Fitting a Minibinder to a Helix and Its Flanking Loops on a DUF1285 Protein

A binding site that mixes oily side chains with charged groups and exposed backbone poses a problem of compromise. The binder has to cover the nonpolar surface closely without stranding polar groups away from both water and a partner. Such a site lay along a helix and the neighbouring loops and strands of a DUF1285 domain-containing protein from Bdellovibrionota.

Target sequence: MADHPDSHPIFVDRETIRLTKEGVFLSDGDEITHGKTVAAFHRFLDRDGEGYFIRIGGDFKRIEVEDTARFVTGIAWKSETEPVELTLASGERENLDPSTIAFRPGRLTCRVGAKREEAKFLRQAYLELLMHALADENGYTLRLGGKTIALGKL

The starting design was a minibinder of 66 residues: MSAKEIAKEVLSIEDKKERLKEAVKVYKKYKGINASFARKIFKEFLKNLKDPEEMDEILFAIVASN

Modelled complex:
Amino acid sequence: MADHPDSHPIFVDRETIRLTKEGVFLSDGDEITHGKTVAAFHRFLDRDGEGYFIRIGGDFKRIEVEDTARFVTGIAWKSETEPVELTLASGERENLDPSTIAFRPGRLTCRVGAKREEAKFLRQAYLELLMHALADENGYTLRLGGKTIALGKL
Amino acid sequence: MSAKEIAKEVLSIEDKKERLKEAVKVYKKYKGINASFARKIFKEFLKNLKDPEEMDEILFAIVASN
């Protein structure tokens, strides 16, 4: 629906938009799958004191967010001493700040953007980063940009 | 065999404990030969697992085997 001609509304009146735990946008329960639309929704998602919304030009829609509003879809690993570069669901890229990592089995998050928002690593990015973990008698660690982050024991 | 085919064979093992052992064994075998191919196999394992706990068990068993 709302496939972005400037002369047409992006959002249908009364449409409920929900961002799922998996980073999927639903319109009245139906998955929005058009890649440019999805990337734009992630990019123009923002929040104020009333909650989350998407604003694209003159189009504005309050949205429901199940868990996190930001998602890491990919990483670029170079070495234990260089920064990890994140790719976000918006298509934007930034360096991982290792001090913001929170981990429990099945859930890895960090903080991203100027507002330091919680971003959840989606499955592929989760696995790709954690492949670089190290094991010792005290549990698992990651060496990220010269810092050591403890992941705990499983 | 391709990385996808190797992973499919391992994941077809019905017993979880045997599946875990085989996943680690296969990964270590190929890591010693071609680390890039071993990473492909590893990614195929983890793309196709449905159980998040099993996914993490295999992931961290492989990490511990390094």
């Amino acid at each position: 629906m709302a496939d972005h001609p400037d002369s047409h509304p992006i959002f249908v009146d009364r449409e409920t938009i929900r961002l799922t735990k998996e980073g999927v946008f639903l319109s009245d329960g139906d998955e929005i799958t058009h890649g440019k639309t999805v990337a734009a929704f992630h990019r123009f998602l923002d929040r104020d004191g009333e909650g989350y919304f998407i604003r694209i030009g003159g189009d504005f829609k309050r949205i429901e967010v199940e868990d996190t509003a930001r998602f890491v879809t990919g990483i670029a690993w170079k070495s234990e001493t260089e920064p990890v570069e994140l790719t976000l669901a918006s298509g934007e890229r930034e360096n991982l700040d290792p001090s913001t990592i929170a981990f429990r089995p099945g859930r890895l998050t960090c903080r991203v953007g100027a507002k330091r928002e919680e971003a959840k690593f989606l499955r592929q990015a989760y696995l790709e980063l954690l492949m670089h973990a190290l094991a010792d008698e005290n549990g698992y660690t990651l060496r990220l940009g010269g810092k050591t982050i403890a992941l705990g024991k499983l | 065999m391709s990385a996808k085919e190797i992973a499919k064979e391992v994941l077809s093992i019905e017993d979880k404990k045997e599946r875990l052992k085989e996943a680690v064994k296969v990964y270590k075998k190929y890591k010693g030969i071609n680390a890039s191919f071993a990473r492909k196999i590893f990614k195929e394992f983890l793309k196709n697992l449905k159980d998040p706990e099993e996914m993490d068990e295999i992931l961290f068993a492989i990490v511990a085997s390094n």

No experiments were involved, and every structure and verdict on binding below was computed.

In the starting model, the binder's third and fourth helices lay against the target helix that runs from R123 to H132. Binder residues Y27, R39 and F42 met target M131, while L46, M55 and L59 gathered around target L127. Binder F60 and V63 reached target Y140, and binder K43 formed a salt bridge with target E128. Each variant was made from the running best, initially this design, and compared with it.

The first variant changed V to L at position 63, in the binder's fourth helix, and predicted affinity fell. Valine had rested against target M131, A133, L134 and Y140. With leucine, the binder could not be placed reliably on the target. The longer side chain may have crowded this corner, although no dependable structure was available to show it.

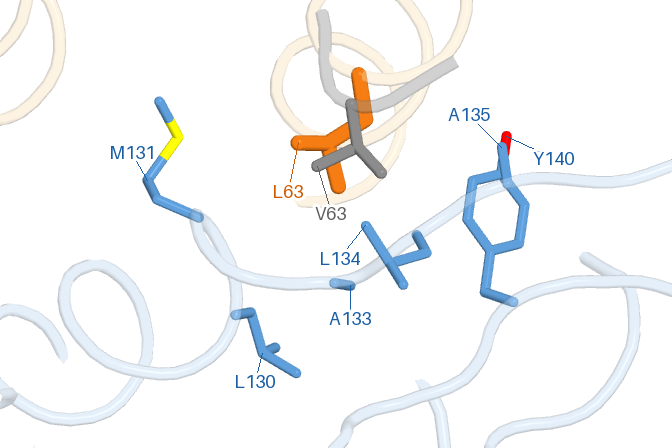
The V to L edit at position 63 near target M131, A133, L134 and Y140, with the old side chain gray, the new one orange and target residues blue. Throughout, dashed lines are the polar contacts of just the one model drawn; only those that persist from model to model count as bonds in the text.

Changing L to A at position 59, in the same helix, weakened the modelled interaction. Leucine had spanned target L127, L130 and M131, and the alanine variant had no trustworthy bound arrangement. A methyl group probably covered too little of this nonpolar patch.

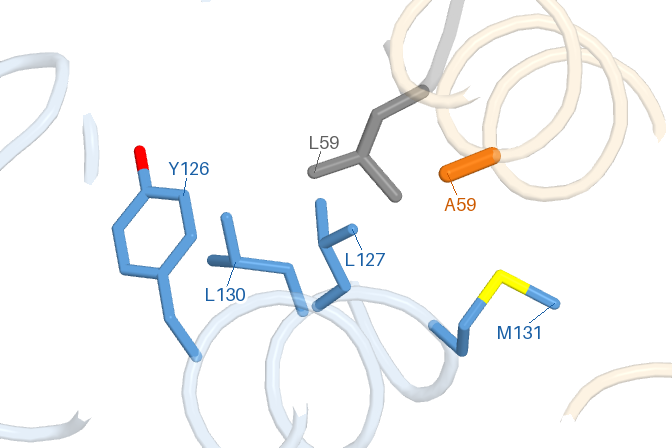
The L to A edit at position 59, with target Y126, L127, L130 and M131.

An edit of A to V at position 64, late in the fourth helix, was inferior by the score. Alanine had only grazed target A135 and Y140, yet with valine the placement of the binder became uncertain. Extra bulk or valine's lower preference for helices could have been responsible.

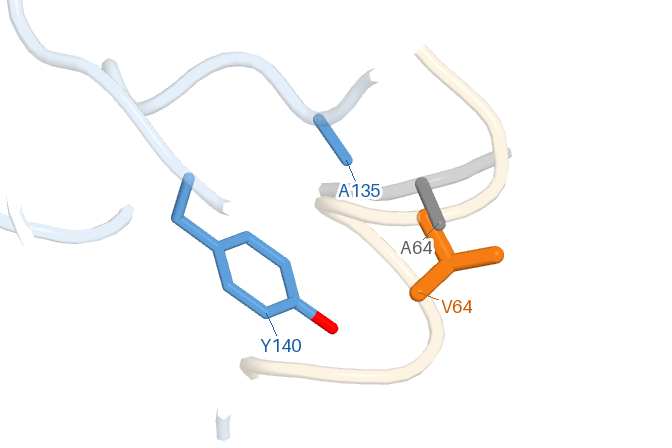
The A to V edit at position 64, beside target A135 and Y140.

The next variant combined V to L at position 63 with N to S at position 66, and it underperformed in silico. The terminal N66 had made no lasting contact with the target, and again no reliable complex emerged. Serine evidently did not rescue the leucine edit, but its own effect could not be separated.

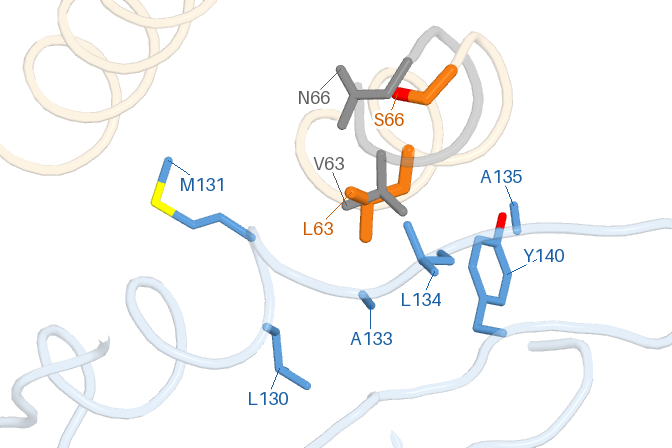
The edits of V to L at position 63 and N to S at position 66, with target M131, A133, L134 and Y140.

Changing L to N at position 59 brought a large predicted loss. The model no longer settled on a binding geometry. Asparagine resembles leucine in outline, but its amide needs hydrogen bonds, which the side chains of target L127, L130 and M131 are poorly equipped to offer.

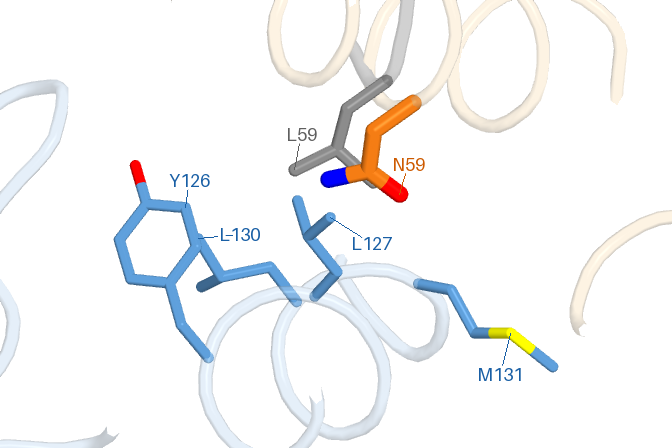
The L to N edit at position 59, facing target L127, L130 and M131.

With K to G at position 47 and P to E at position 52, predicted affinity rose. Neither original residue had held a steady contact with the target. Now G47, in the binder's third helix, made a backbone hydrogen bond to target R123, and E52, early in the fourth, formed a salt bridge with the same arginine. Binder L59 also reached target Y126, while V63 lost M131. Better pairing of R123 was a plausible cause, though neither edit could be credited alone. Both passed into the running best.

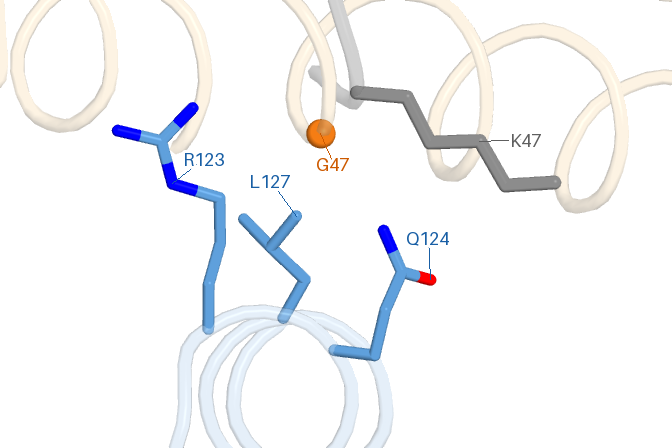
The K to G edit at position 47, with target R123, Q124 and L127.

An edit of F to M at position 42, in the third helix, made the modelled interaction much stronger. Both side chains lay against target M131, and binder R39 gained a contact with target H132. A flexible, nonpolar chain may have fitted around M131 more comfortably than a rigid ring, although the small change in contacts did not explain so large a gain. M42 was carried forward.

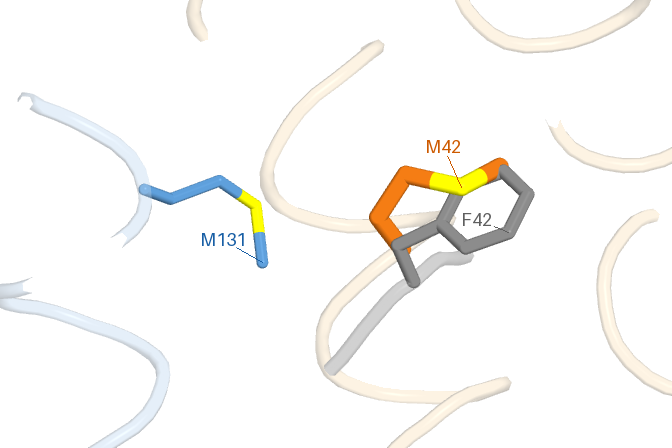
The F to M edit at position 42, next to target M131.

A variant with S to H at position 65, at the end of the fourth helix, was superior by the score. Neither residue engaged the target steadily, but the neighbours changed. Binder I62 and V63 came against target M131, V63 left L134, and N66 hydrogen-bonded to the backbone of M131. The benefit therefore seemed indirect, perhaps a reseating of the helix end. The running best now included H65.

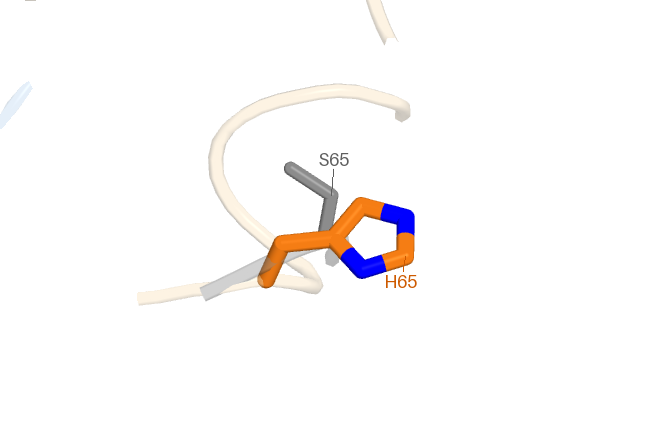
The S to H edit at position 65, with no target residue close enough to be drawn.

Pairing L to A at position 59 with V to I at position 63 lowered predicted affinity sharply. Leucine had covered target Y126, L127, L130 and M131, whereas alanine only brushed L127 and L130. Isoleucine kept M131 and Y140 but exchanged A133 for L130, and binder D56 no longer lay against Y126. The loss agreed with the earlier alanine result, although the isoleucine's share remained unknown.

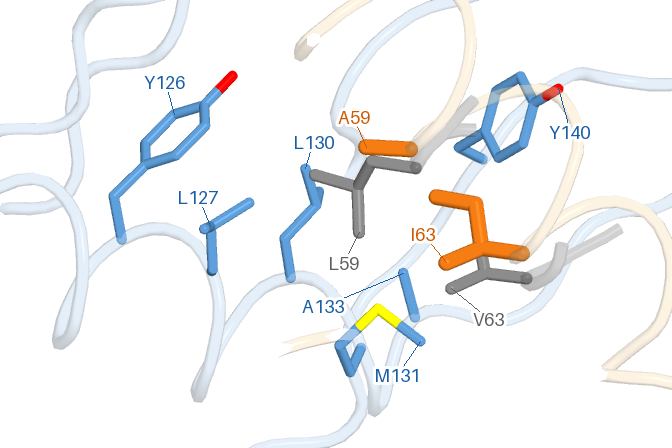
The edits of L to A at position 59 and V to I at position 63, with target Y126, L127, L130, M131 and Y140.

Changing E to N at position 52 left the score essentially level. In the running best, glutamate had by then drifted to the fringe of target R123. Asparagine hydrogen-bonded to that arginine, while binder I62 lost its contact with target M131. A negative charge here appeared dispensable, and with no advantage to the edit, E52 stayed.

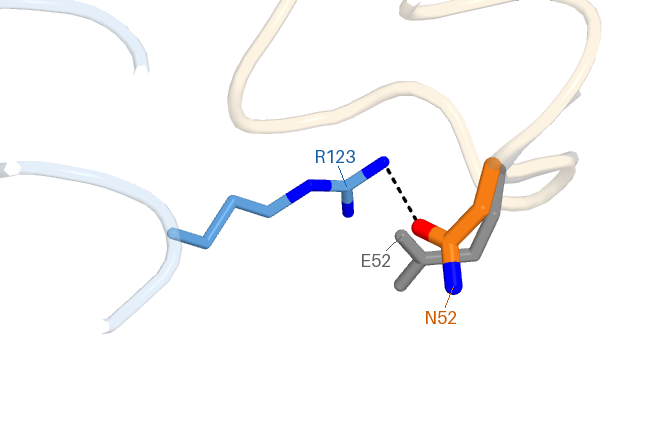
The E to N edit at position 52, beside target R123.

The variant with L to Q at position 46 and L to M at position 49 was far inferior by the score. Binder L46, in the third helix, and L49, in the following loop, had each made a backbone hydrogen bond to target R123. Both bonds disappeared, although glutamine still touched R123 and L127. Binder R39 also left target M131 and H132, and new contacts elsewhere did not compensate. Since side-chain edits had broken backbone bonds, the segment had probably shifted, through either edit or both.

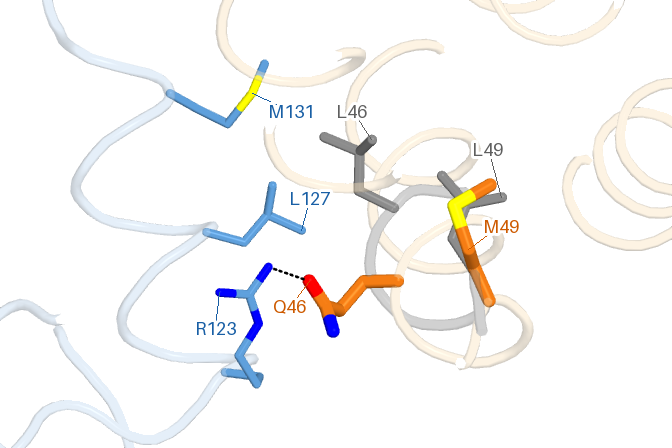
The edits of L to Q at position 46 and L to M at position 49, with target R123, L127 and M131.

An edit of M to W at position 55, in the fourth helix, underperformed by a wide margin in silico. Tryptophan met the same target residues as methionine, namely R123, Y126 and L127, and binder F60 even gained L130. These contacts did not account for the loss. The large, rigid indole may simply have fitted the space less well.

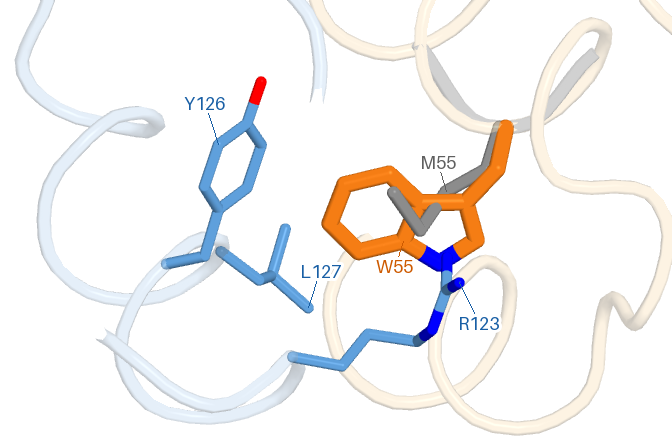
The M to W edit at position 55, against target R123, Y126 and L127.

Predicted affinity was about the same after a change of E to D at position 52. Aspartate formed a salt bridge with target R123, which glutamate had scarcely reached. Salt bridges at the edge of an interface compete with water and often add little, which may have been the case here. The running best kept E52.

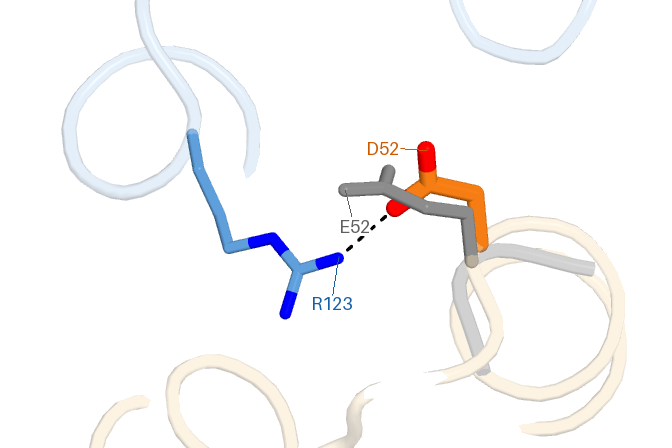
The E to D edit at position 52, near target R123.

Changing M to Q at position 42 made the modelled interaction much weaker. Glutamine still lay against target M131, and it is similar to methionine in length and flexibility. The likely difference was the polar amide, set against a nonpolar partner. Taken with the phenylalanine result, this suggested that the position needed a side chain both pliable and hydrophobic.

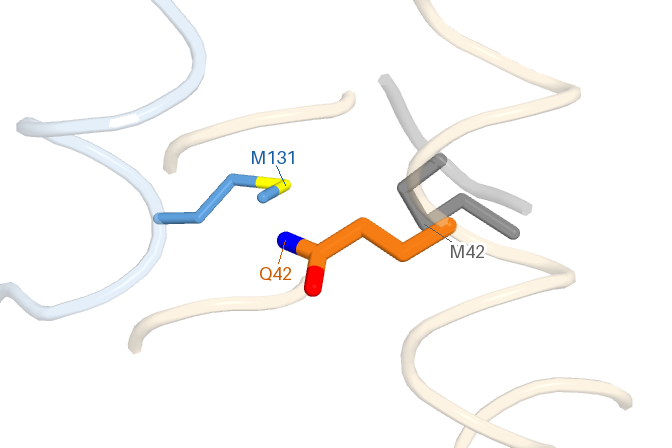
The M to Q edit at position 42, with target M131.

A predicted loss followed the edit of L to I at position 59. Isoleucine retained target L127, L130 and M131 but missed Y126, and the design fell behind even though binder Y27 gained M131 and F60 gained L130. Because the two residues are isomers, shape seemed to matter here as well as size and hydrophobicity.

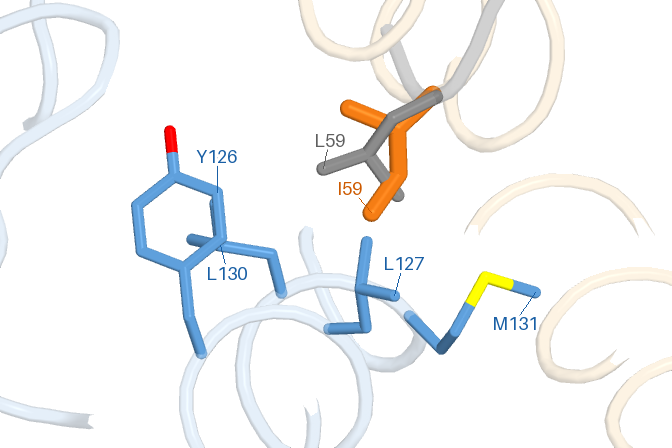
The L to I edit at position 59, among target Y126, L127, L130 and M131.

With E to Y at position 52 and N to Q at position 66, predicted affinity fell steeply. Tyrosine leaned against target R123. At the binder's terminus, asparagine had hydrogen-bonded to the backbone of target M131 and A133, but glutamine kept only the bond to A133. Binder V63 also traded M131 for L134. A looser hold on M131 may have contributed, but the tyrosine could not be ruled out.

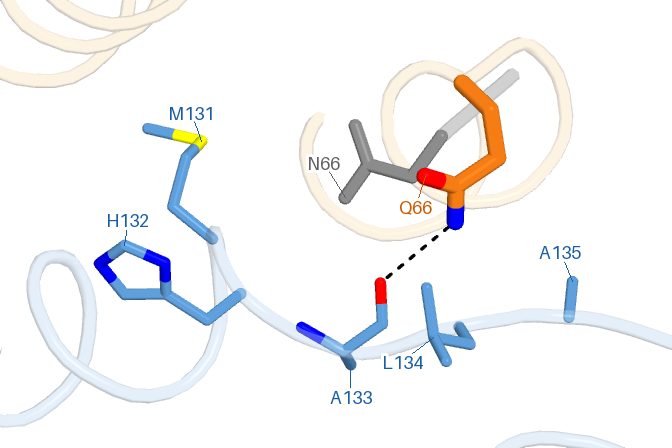
The N to Q edit at position 66, with target M131, H132, A133 and L134.

An edit of D to Y at position 56, in the fourth helix, underperformed in silico. Aspartate had hydrogen-bonded to target Y126 and to the backbone of G106 in a target loop. Tyrosine touched both residues but made neither bond. Contact from a larger ring was apparently a poor substitute for a well-placed carboxylate.

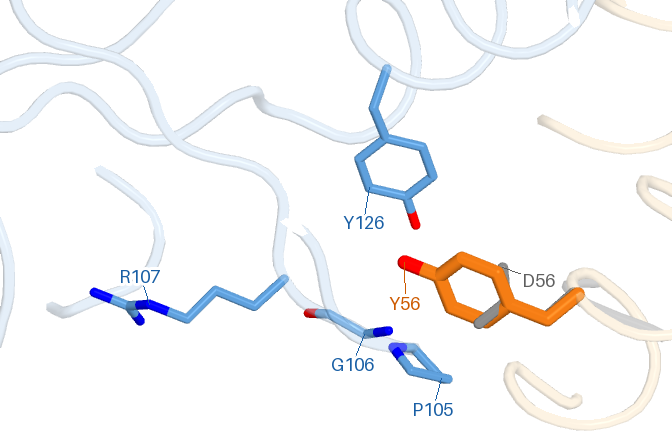
The D to Y edit at position 56, with target P105, G106, R107 and Y126.

The predicted loss was large for L to E at position 46. Glutamate formed a salt bridge with target R123, as did binder D56. However, position 46 gave up its nonpolar contact with target L127, the backbone bonds from positions 46 and 49 to R123 were lost, and binder M55 left that arginine. The new charge pairs seem to have cost more than they returned.

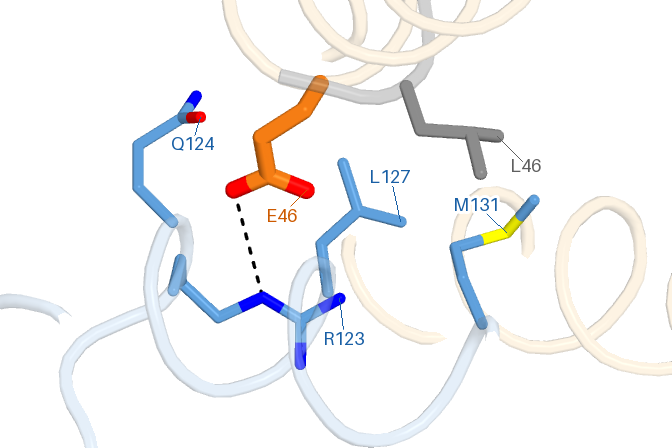
The L to E edit at position 46, with target R123, Q124, L127 and M131.

Changing R to A at position 39, in the third helix, weakened the modelled interaction. Arginine had stretched across target M131 and H132, whereas alanine hardly reached M131, and a new contact between binder Y27 and M131 did not make up the difference. Arginine had formed no salt bridge with the target, so its value probably lay in the surface its long chain covered.

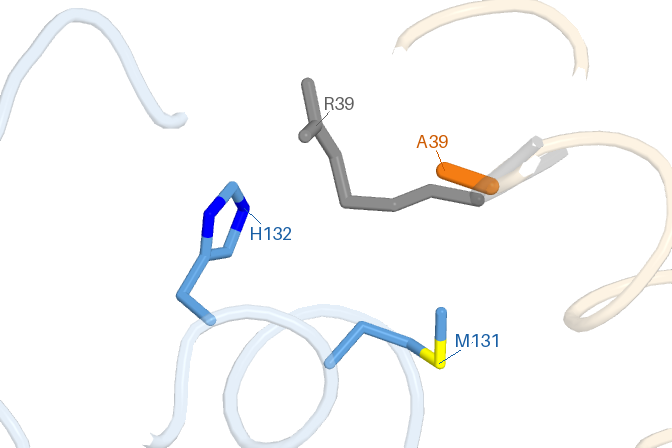
The R to A edit at position 39, beside target M131 and H132.

The best design overall carried F to M at position 42, K to G at position 47, P to E at position 52 and S to H at position 65. It was far superior to the start by the score, and its interface was predicted with confidence.

Final sequence: MSAKEIAKEVLSIEDKKERLKEAVKVYKKYKGINASFARKIMKEFLGNLKDEEEMDEILFAIVAHN

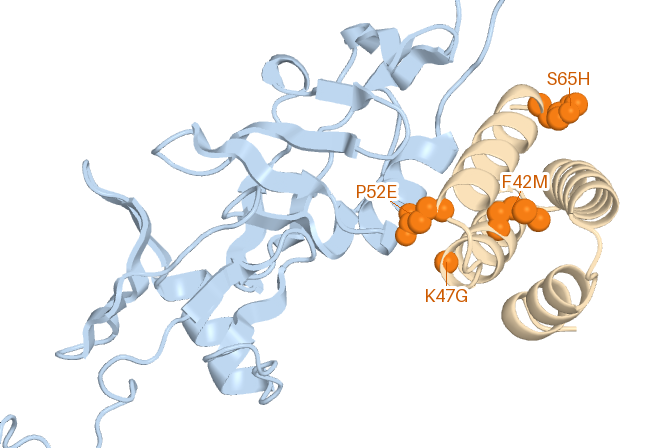
The whole final complex, with the target pale blue, the binder pale orange and the side chains that differ from the start as orange spheres.

The predictions favored a binder that covered target Y126, L127, L130 and M131 with closely fitted, mostly nonpolar side chains. That meant leucine at binder positions 46 and 59, methionine at 42 and 55, and valine at 63, with the long R39 reaching over M131 and H132. Binder F60 lay against target F103, Y140 and L154, but it was never varied.

Around this core, the models favored specific hydrogen bonds: the backbone of binder positions 46, 47 and 49 to target R123, D56 to target G106 and Y126, and N66 to the backbone of target M131 and A133. Position 52 accepted glutamate, aspartate or asparagine about equally, and histidine at 65 appeared to help indirectly.

The predictions argued against polar side chains at positions 42, 46 and 59, against shortening 39 or 59, and against extra bulk at 55, 56, 63 or 64. They also disfavored isoleucine at 59, and any salt bridge to R123 that came at the expense of its backbone partners and the cover on L127.